User: The target is ferric uptake regulation protein: MASKLELICQAANIKMTPQRKVIAEVISNSSDHPDVEEIYKRANLIDPNISLATVYRTVSLLELHNLLKKLEIGDGKARYEANYSNARHHHHLIDVDSGEILEFADEELEQLKEKIAKKLGYELTDHRLELYGKKIKPE
The starting nanobody, numbered sequentially along its chain, is: QVQLQESGGGLVQPGGSLRLSCAASGSISSVFAVGWYRQAPGKQREPVAISFSGGETEYAEPVKGRFTISRDNAQNKVYLQMNSLKPEDTAVYYCWLDRSPSSRASWGQGTQVTVSS

Predicted complex (target, then binder):
Amino acid sequence: MASKLELICQAANIKMTPQRKVIAEVISNSSDHPDVEEIYKRANLIDPNISLATVYRTVSLLELHNLLKKLEIGDGKARYEANYSNARHHHHLIDVDSGEILEFADEELEQLKEKIAKKLGYELTDHRLELYGKKIKPE
Amino acid sequence: QVQLQESGGGLVQPGGSLRLSCAASGSISSVFAVGWYRQAPGKQREPVAISFSGGETEYAEPVKGRFTISRDNAQNKVYLQMNSLKPEDTAVYYCWLDRSPSSRASWGQGTQVTVSS
């Protein structure tokens, strides 16, 4: 059964070689925002003939076609997530000490963004929001 | 880290051509990829063209057939030939370089391209 990302790639007329299908499956099943080396390790377990260069080229191709989001946060490695048409209300918090990326969604935040745009006379069509913080120390 | 300097931007009429150049302070022959991104007013930065270390190239759909990326490894330069320019190509164009997939990319300062009659 084809992964969700593979189906979107096919709809975008991207040639889906056997190796690209494996890489798309890995990304589609990853919720932890992997970098290229992590994607490679997971893909290589499925198809040992997949090289790091092949993974890098595939990820770059998908970013070129706006099918992946490239998360370049701080001085850390670029991380990736699939760019599905209906995955639209999540954001990232970056731990400034560790570089860890936490995903979050908040309906009140989404409503507030739309309310502010409406007050200014605009319909909100897009947004970009990243939070940066430090862990609160336990008492 | 490698420093990048773009040049060749300017004002051009629709249907015209421009050639962008990017000078790198270090070798581009051994890096994973070099390329171009652009950012139009009020939009997020988007990829345009990428040249991989093995010589393969990839293009974003809106520019396919009109833009050509090339490089001169001996002079450490990357080029973007832009033909049949359209008003929607108006943007700041950034040279970009990835030394490895696990390192932070290097970015140029950008050069303005304006397509207007």
């Amino acid at each position: 059964m084809a992964s969700k990302l593979e189906l979107i790639c096919q709809a975008a007329n991207i040639k889906m070689t056997p190796q690209r299908k494996v890489i798309a499956e890995v990304i589609s099943n990853s919720s932890d925002h992997p970098d290229v080396e992590e994607i490679y390790k997971r893909a290589n377990l499925i198809d040992p003939n997949i090289s790091l260069a092949t993974v890098y080229r595939t990820v770059s191709l998908l970013e070129l076609h706006n099918l992946l989001k490239k998360l370049e946060i701080g001085d850390g490695k670029a991380r990736y997530e699939a760019n599905y048409s209906n995955a639209r209300h999540h954001h990232h918090l970056i731990d400034v000490d560790s570089g860890e990326i936490l995903e979050f969604a908040d309906e009140e935040l989404e409503q507030l963004k739309e309310k502010i745009a409406k007050k200014l006379g605009y319909e909100l069509t897009d947004h970009r929001l990243e939070l940066y913080g430090k862990k609160i120390k336990p008492e | 880290q490698v420093q990048l300097q773009e040049s060749g931007g300017g004002l051009v009429q629709p249907g015209g051509s421009l050639r962008l150049s990017c000078a790198a302070s270090g070798s581009i022959s051994s890096v994973f990829a070099v390329g171009w991104y652009r950012q139009a007013p009020g939009k997020q930065r988007e990829p345009v063209a990428i040249s991989f270390s093995g010589g393969e190239t990839e293009y974003a759909e809106p520019v396919k057939g009109r833009f050509t990326i090339s490089r001169d490894n001996a002079q450490n330069k990357v080029y973007l030939q832009m033909n049949s320019l359209k008003p929607e190509d108006t943007a700041v164009y950034y040279c970009w370089l990835d030394r490895s997939p696990s390192s932070r990319a290097s970015w140029g300062q950008g050069t303005q391209v304006t397509v207007s009659s």

Reply: All structures and outcomes here come from computational prediction, with nothing measured in a lab.

User: What do S30→G and V31→A in the binder's CDR1 do together with S100→D in CDR3?

Reply: They are expected to reduce affinity, so the starting design remains the reference. None of the original residues holds a steady target contact, and the variant cannot be placed reliably, leaving the loss unexplained.

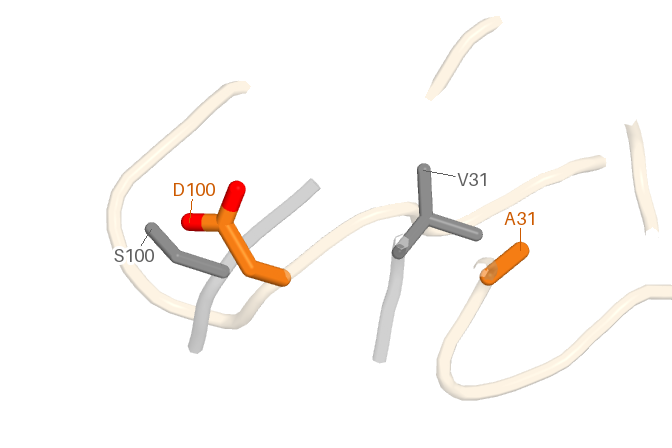
S100→D and V31→A, with old side chains gray and new ones orange; target residues, blue elsewhere, are too distant to appear. Dashes in these pictures mark polar contacts in a single prediction; the discussion ignores those that don't recur across predictions.

User: What about F52→D in CDR2?

Reply: It underperforms in silico and is dropped. The binder's F52 rests against Y56, R57 and S60 on a target helix, while the variant has no dependable pose. Aspartate might seem a partner for that arginine, but the ring's broad packing surface probably matters more.

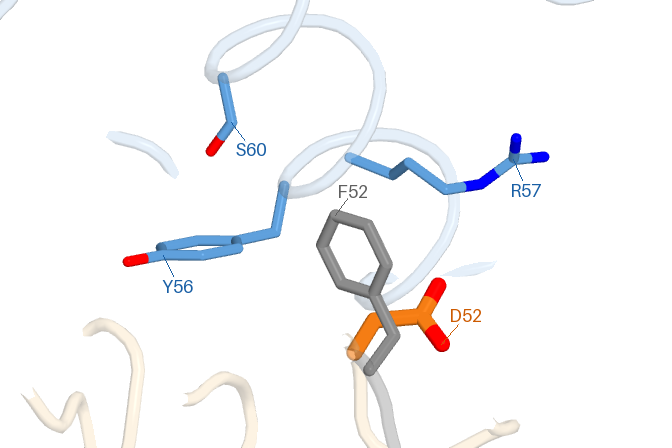
F52→D beside target Y56, R57 and S60.

User: And F52→P and Y59→N in CDR2, with S102→R in CDR3?

Reply: The set is inferior by the score and is discarded. In the reference, binder Y59 grazes target L64 and H65, and binder S102 lies against target E37. The variant's placement is uncertain. Losing the ring at 52 again is a plausible cause, though the mutations cannot be separated.

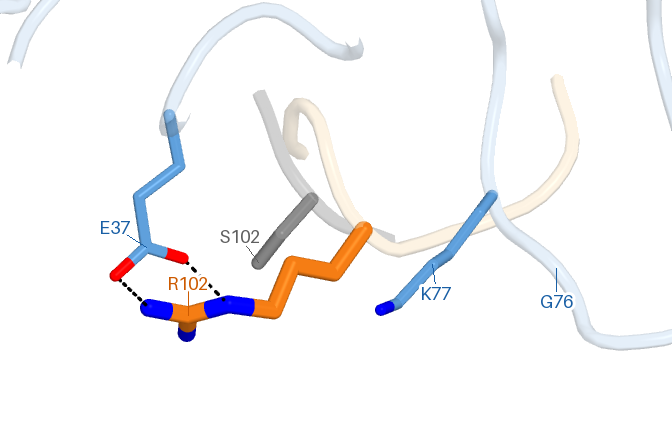
S102→R with target E37, G76 and K77.

User: How does R104→H in CDR3 fare?

Reply: Predicted affinity falls, so arginine stays. It forms a salt bridge with target D75, which the shorter, mostly neutral histidine is unlikely to maintain. That is an inference, since no reliable pose emerges.

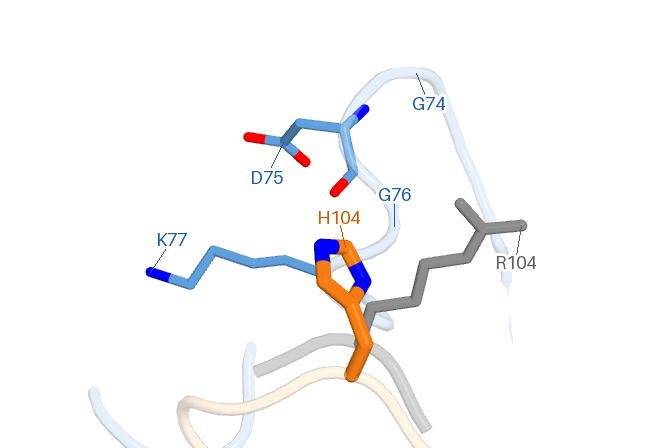
R104→H near target G74, D75, G76 and K77.

User: What happens with A105→R, also in CDR3?

Reply: It outperforms in silico and becomes the reference. Alanine has no stable contact, and arginine sits near target K70, a like charge. Binder F32 picks up target A53, while binder I50 and P101 lose target L64 and V36, respectively. These contacts do not readily explain the gain.

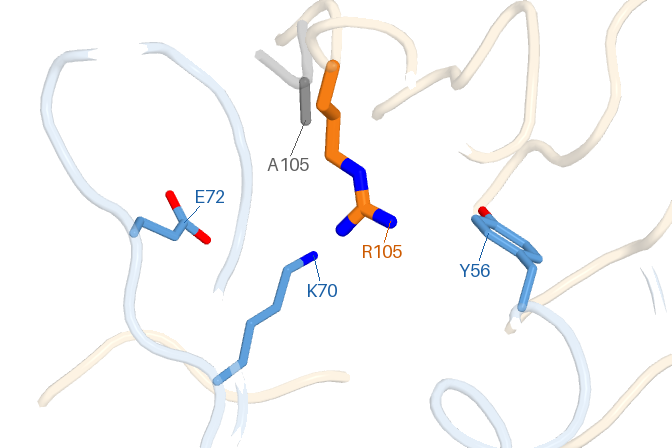
A105→R with target Y56, K70 and E72.

User: What does F32→W in CDR1 do?

Reply: It is expected to enhance affinity greatly and is carried forward. Phenylalanine covers target A53 and Y56, and tryptophan reaches L52 as well, suggesting that the larger ring fills this hydrophobic patch better. Binder P101 regains target V36, and binder R104 packs against target E72 and hydrogen bonds to its backbone, although binder S102 lets go of target E37.

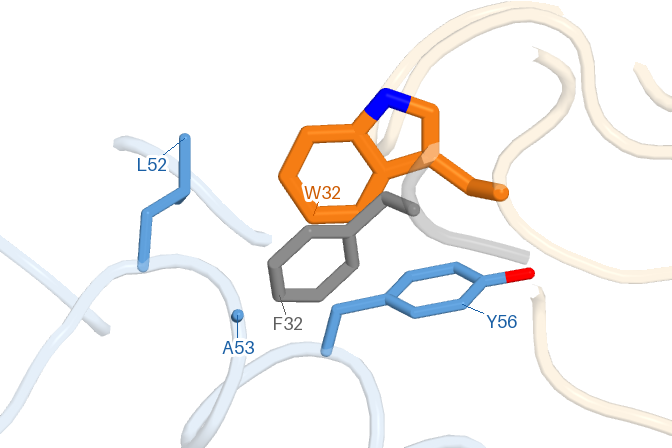
F32→W against target L52, A53 and Y56.

User: And S103→M in CDR3?

Reply: The score is about level, so the reference stands. Serine brushes target E72, G76 and A78, and methionine only the last two, apparently finding little to bury itself against. Neighboring binder residues add hydrogen bonds to the backbone of target E37 and G76, without net benefit.

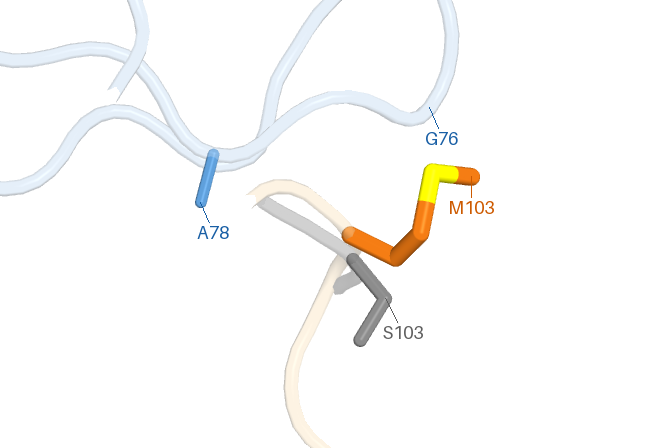
S103→M near target G76 and A78.

User: What about R99→K in the same loop?

Reply: Expected affinity is essentially unchanged, and the mutation is not adopted. Both side chains are positive, and neither engages the target steadily.

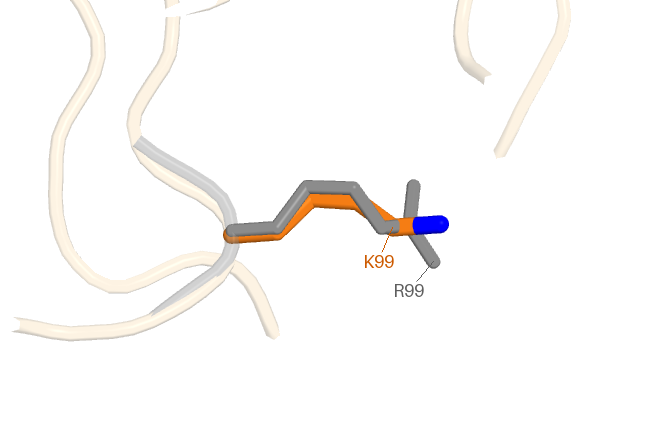
R99→K, with no target residue close enough to draw.

User: Suppose V31→A, S103→M and R104→N come together?

Reply: They perform on a par with the reference in silico and are set aside. Binder position 31 stays out of contact, and M103 leans on target G76. N104 retains arginine's packing with target E72 and G76, trading a hydrogen bond to the E72 backbone for bonds to the backbones of I73, G76 and A78. A small amide seems able to serve this target loop too.

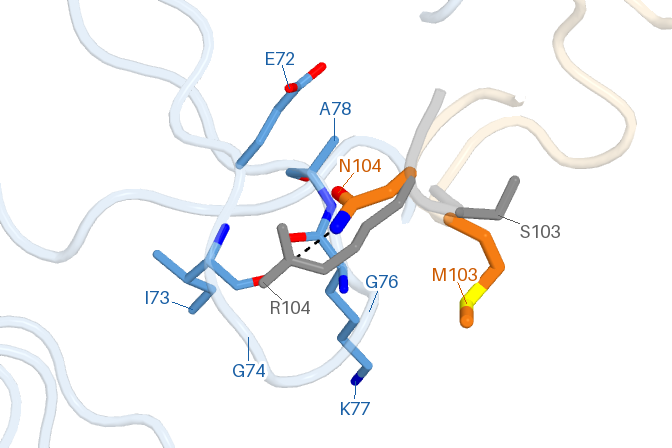
R104→N and S103→M beside target E72, I73, G74, G76, K77 and A78.

User: How about W32→F, D98→E and R105→F?

Reply: This combination is far inferior by the score, with no trustworthy pose, and is dropped. Besides shrinking the ring at 32, it alters two charged CDR3 residues. In the reference, binder D98 hydrogen bonds to target Y56 and pairs with K70, while binder R105 now forms a salt bridge with target E63 and a backbone hydrogen bond to E72. Any of the three mutations could contribute.

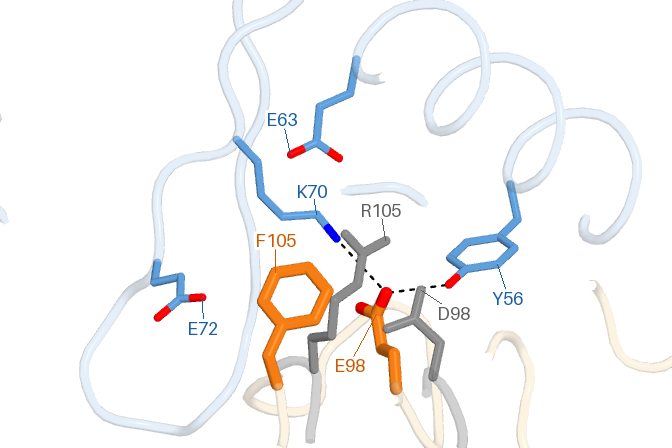
R105→F and D98→E with target Y56, E63, K70 and E72.

User: What do Y59→T, R99→K and R104→N give?

Reply: Together they are expected to enhance affinity, and all three enter the reference. Binder T59 skims target L64 but no longer H65, K99 has no steady contact, and N104 keeps the packing with target E72 and G76. The framework gains contacts: binder P47 with target N66, A60 with target L64, and W107 through a hydrogen bond to target E72. The smaller residue at 59 may let it settle closer, but Y59→T never appears alone, so the credit belongs to the set.

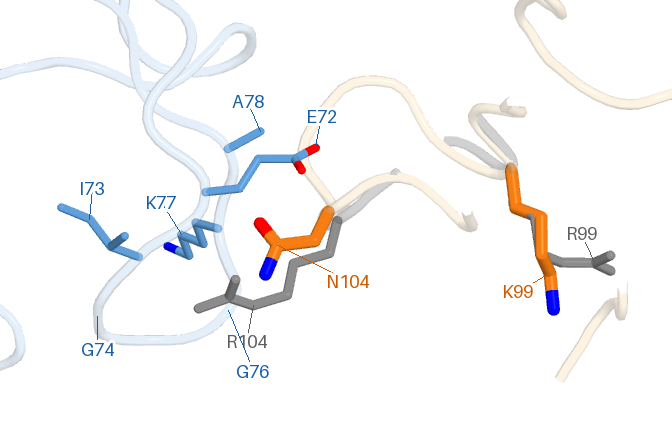
R104→N and R99→K, with target E72, I73, G74, G76, K77 and A78.

User: And W32→F, N104→R and R105→S?

Reply: The variant underperforms heavily in silico and is not kept. Binder F32 misses target L52, and R104 lies against target D75 instead of E72 and G76. S105 only grazes target K70, giving up arginine's links to E63 and E72. Binder D98 also loses its salt bridge with target K70, and binder S102 its backbone bond with target A78. The cost probably reflects both thinner packing and a weakened polar network.

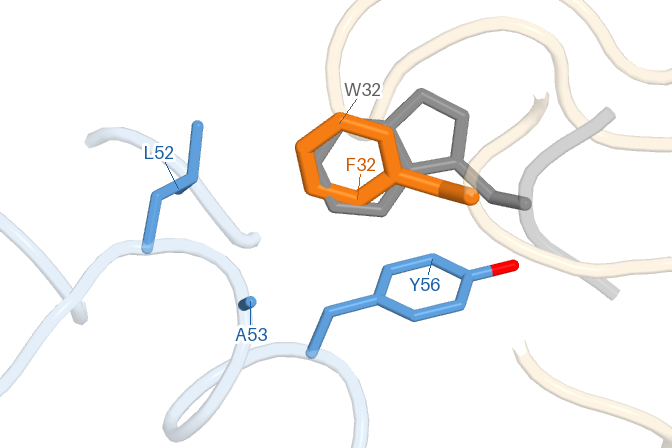
W32→F beside target L52, A53 and Y56.

User: What does D98→G do by itself?

Reply: It is expected to reduce affinity sharply, so aspartate stays. Binder D98 packs against and hydrogen bonds to target Y56 while pairing with K70. Glycine has no side chain for these jobs and may loosen CDR3, though the variant's pose is too uncertain to show this.

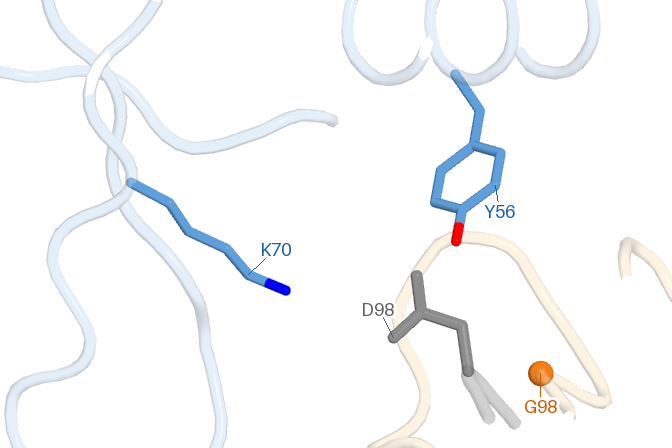
D98→G with target Y56 and K70.

User: What about A33→W in CDR1, with F52→S and N104→H?

Reply: By the score they are much inferior, and the reference is retained. No convincing pose emerges. Binder A33 sits against target Y56, where tryptophan may be too bulky. Serine removes the ring lying on target Y56, R57 and S60, and histidine may fit target E72 and G76 poorly. Their separate effects are unknown.

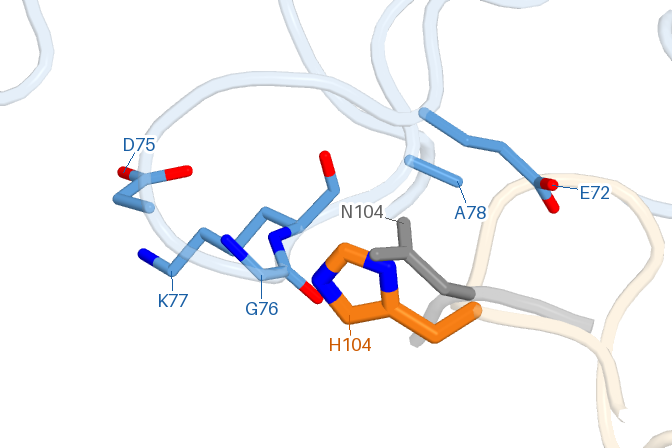
N104→H overlaid on the reference pose, near target E72, D75, G76, K77 and A78.

User: And E56→I in CDR2, with P101→G and R105→E?

Reply: Predicted affinity drops steeply, no reliable pose is found, and the set is discarded. Binder E56 only brushes target R57, but binder P101 nestles against target V36 and Y56, packing that glycine would sacrifice. Glutamate at 105 could attract target K70 yet repel E63 and E72. No single mutation can be blamed.

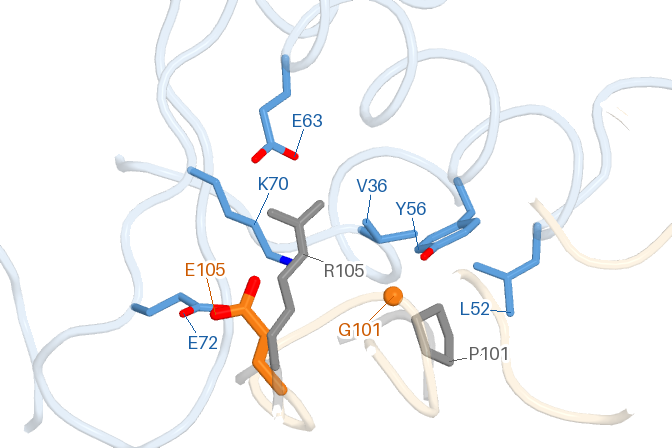
R105→E and P101→G overlaid on the reference pose, with target V36, L52, Y56, E63, K70 and E72.

User: Which design is best overall, and what does this target want?

Reply: The best carries F32→W, Y59→T, R99→K, R104→N and A105→R, and far outperforms the start in silico, with a confidently predicted interface.

Its sequence is: QVQLQESGGGLVQPGGSLRLSCAASGSISSVWAVGWYRQAPGKQREPVAISFSGGETETAEPVKGRFTISRDNAQNKVYLQMNSLKPEDTAVYYCWLDKSPSSNRSWGQGTQVTVSS

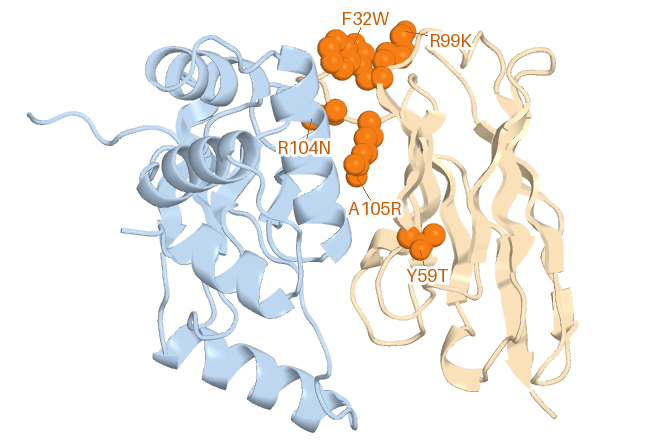
The final complex, with the target pale blue, the binder pale orange and side chains differing from the start as orange spheres.

The predictions favor surrounding target Y56 with binder side chains: tryptophan at 32, which also covers target L52 and A53, phenylalanine at 52, and aspartate at 98, which also pairs with target K70. Single mutations support these choices, as they do arginine at 105, which ultimately reaches target E63 and E72. Compact A33 and P101 complete the packing, though neither is varied alone.

Around this core, the modelled binder framework meets target E63 through Y37, L64 through P47 and A60, and E72 through W107. Binder position 104 accommodates arginine or asparagine, while the swaps at 99 and 103 matter little by themselves. The predictions argue against removing the ring at 52, losing the carboxylate at 98 or placing histidine at 104, and, less directly, against replacing arginine at 105.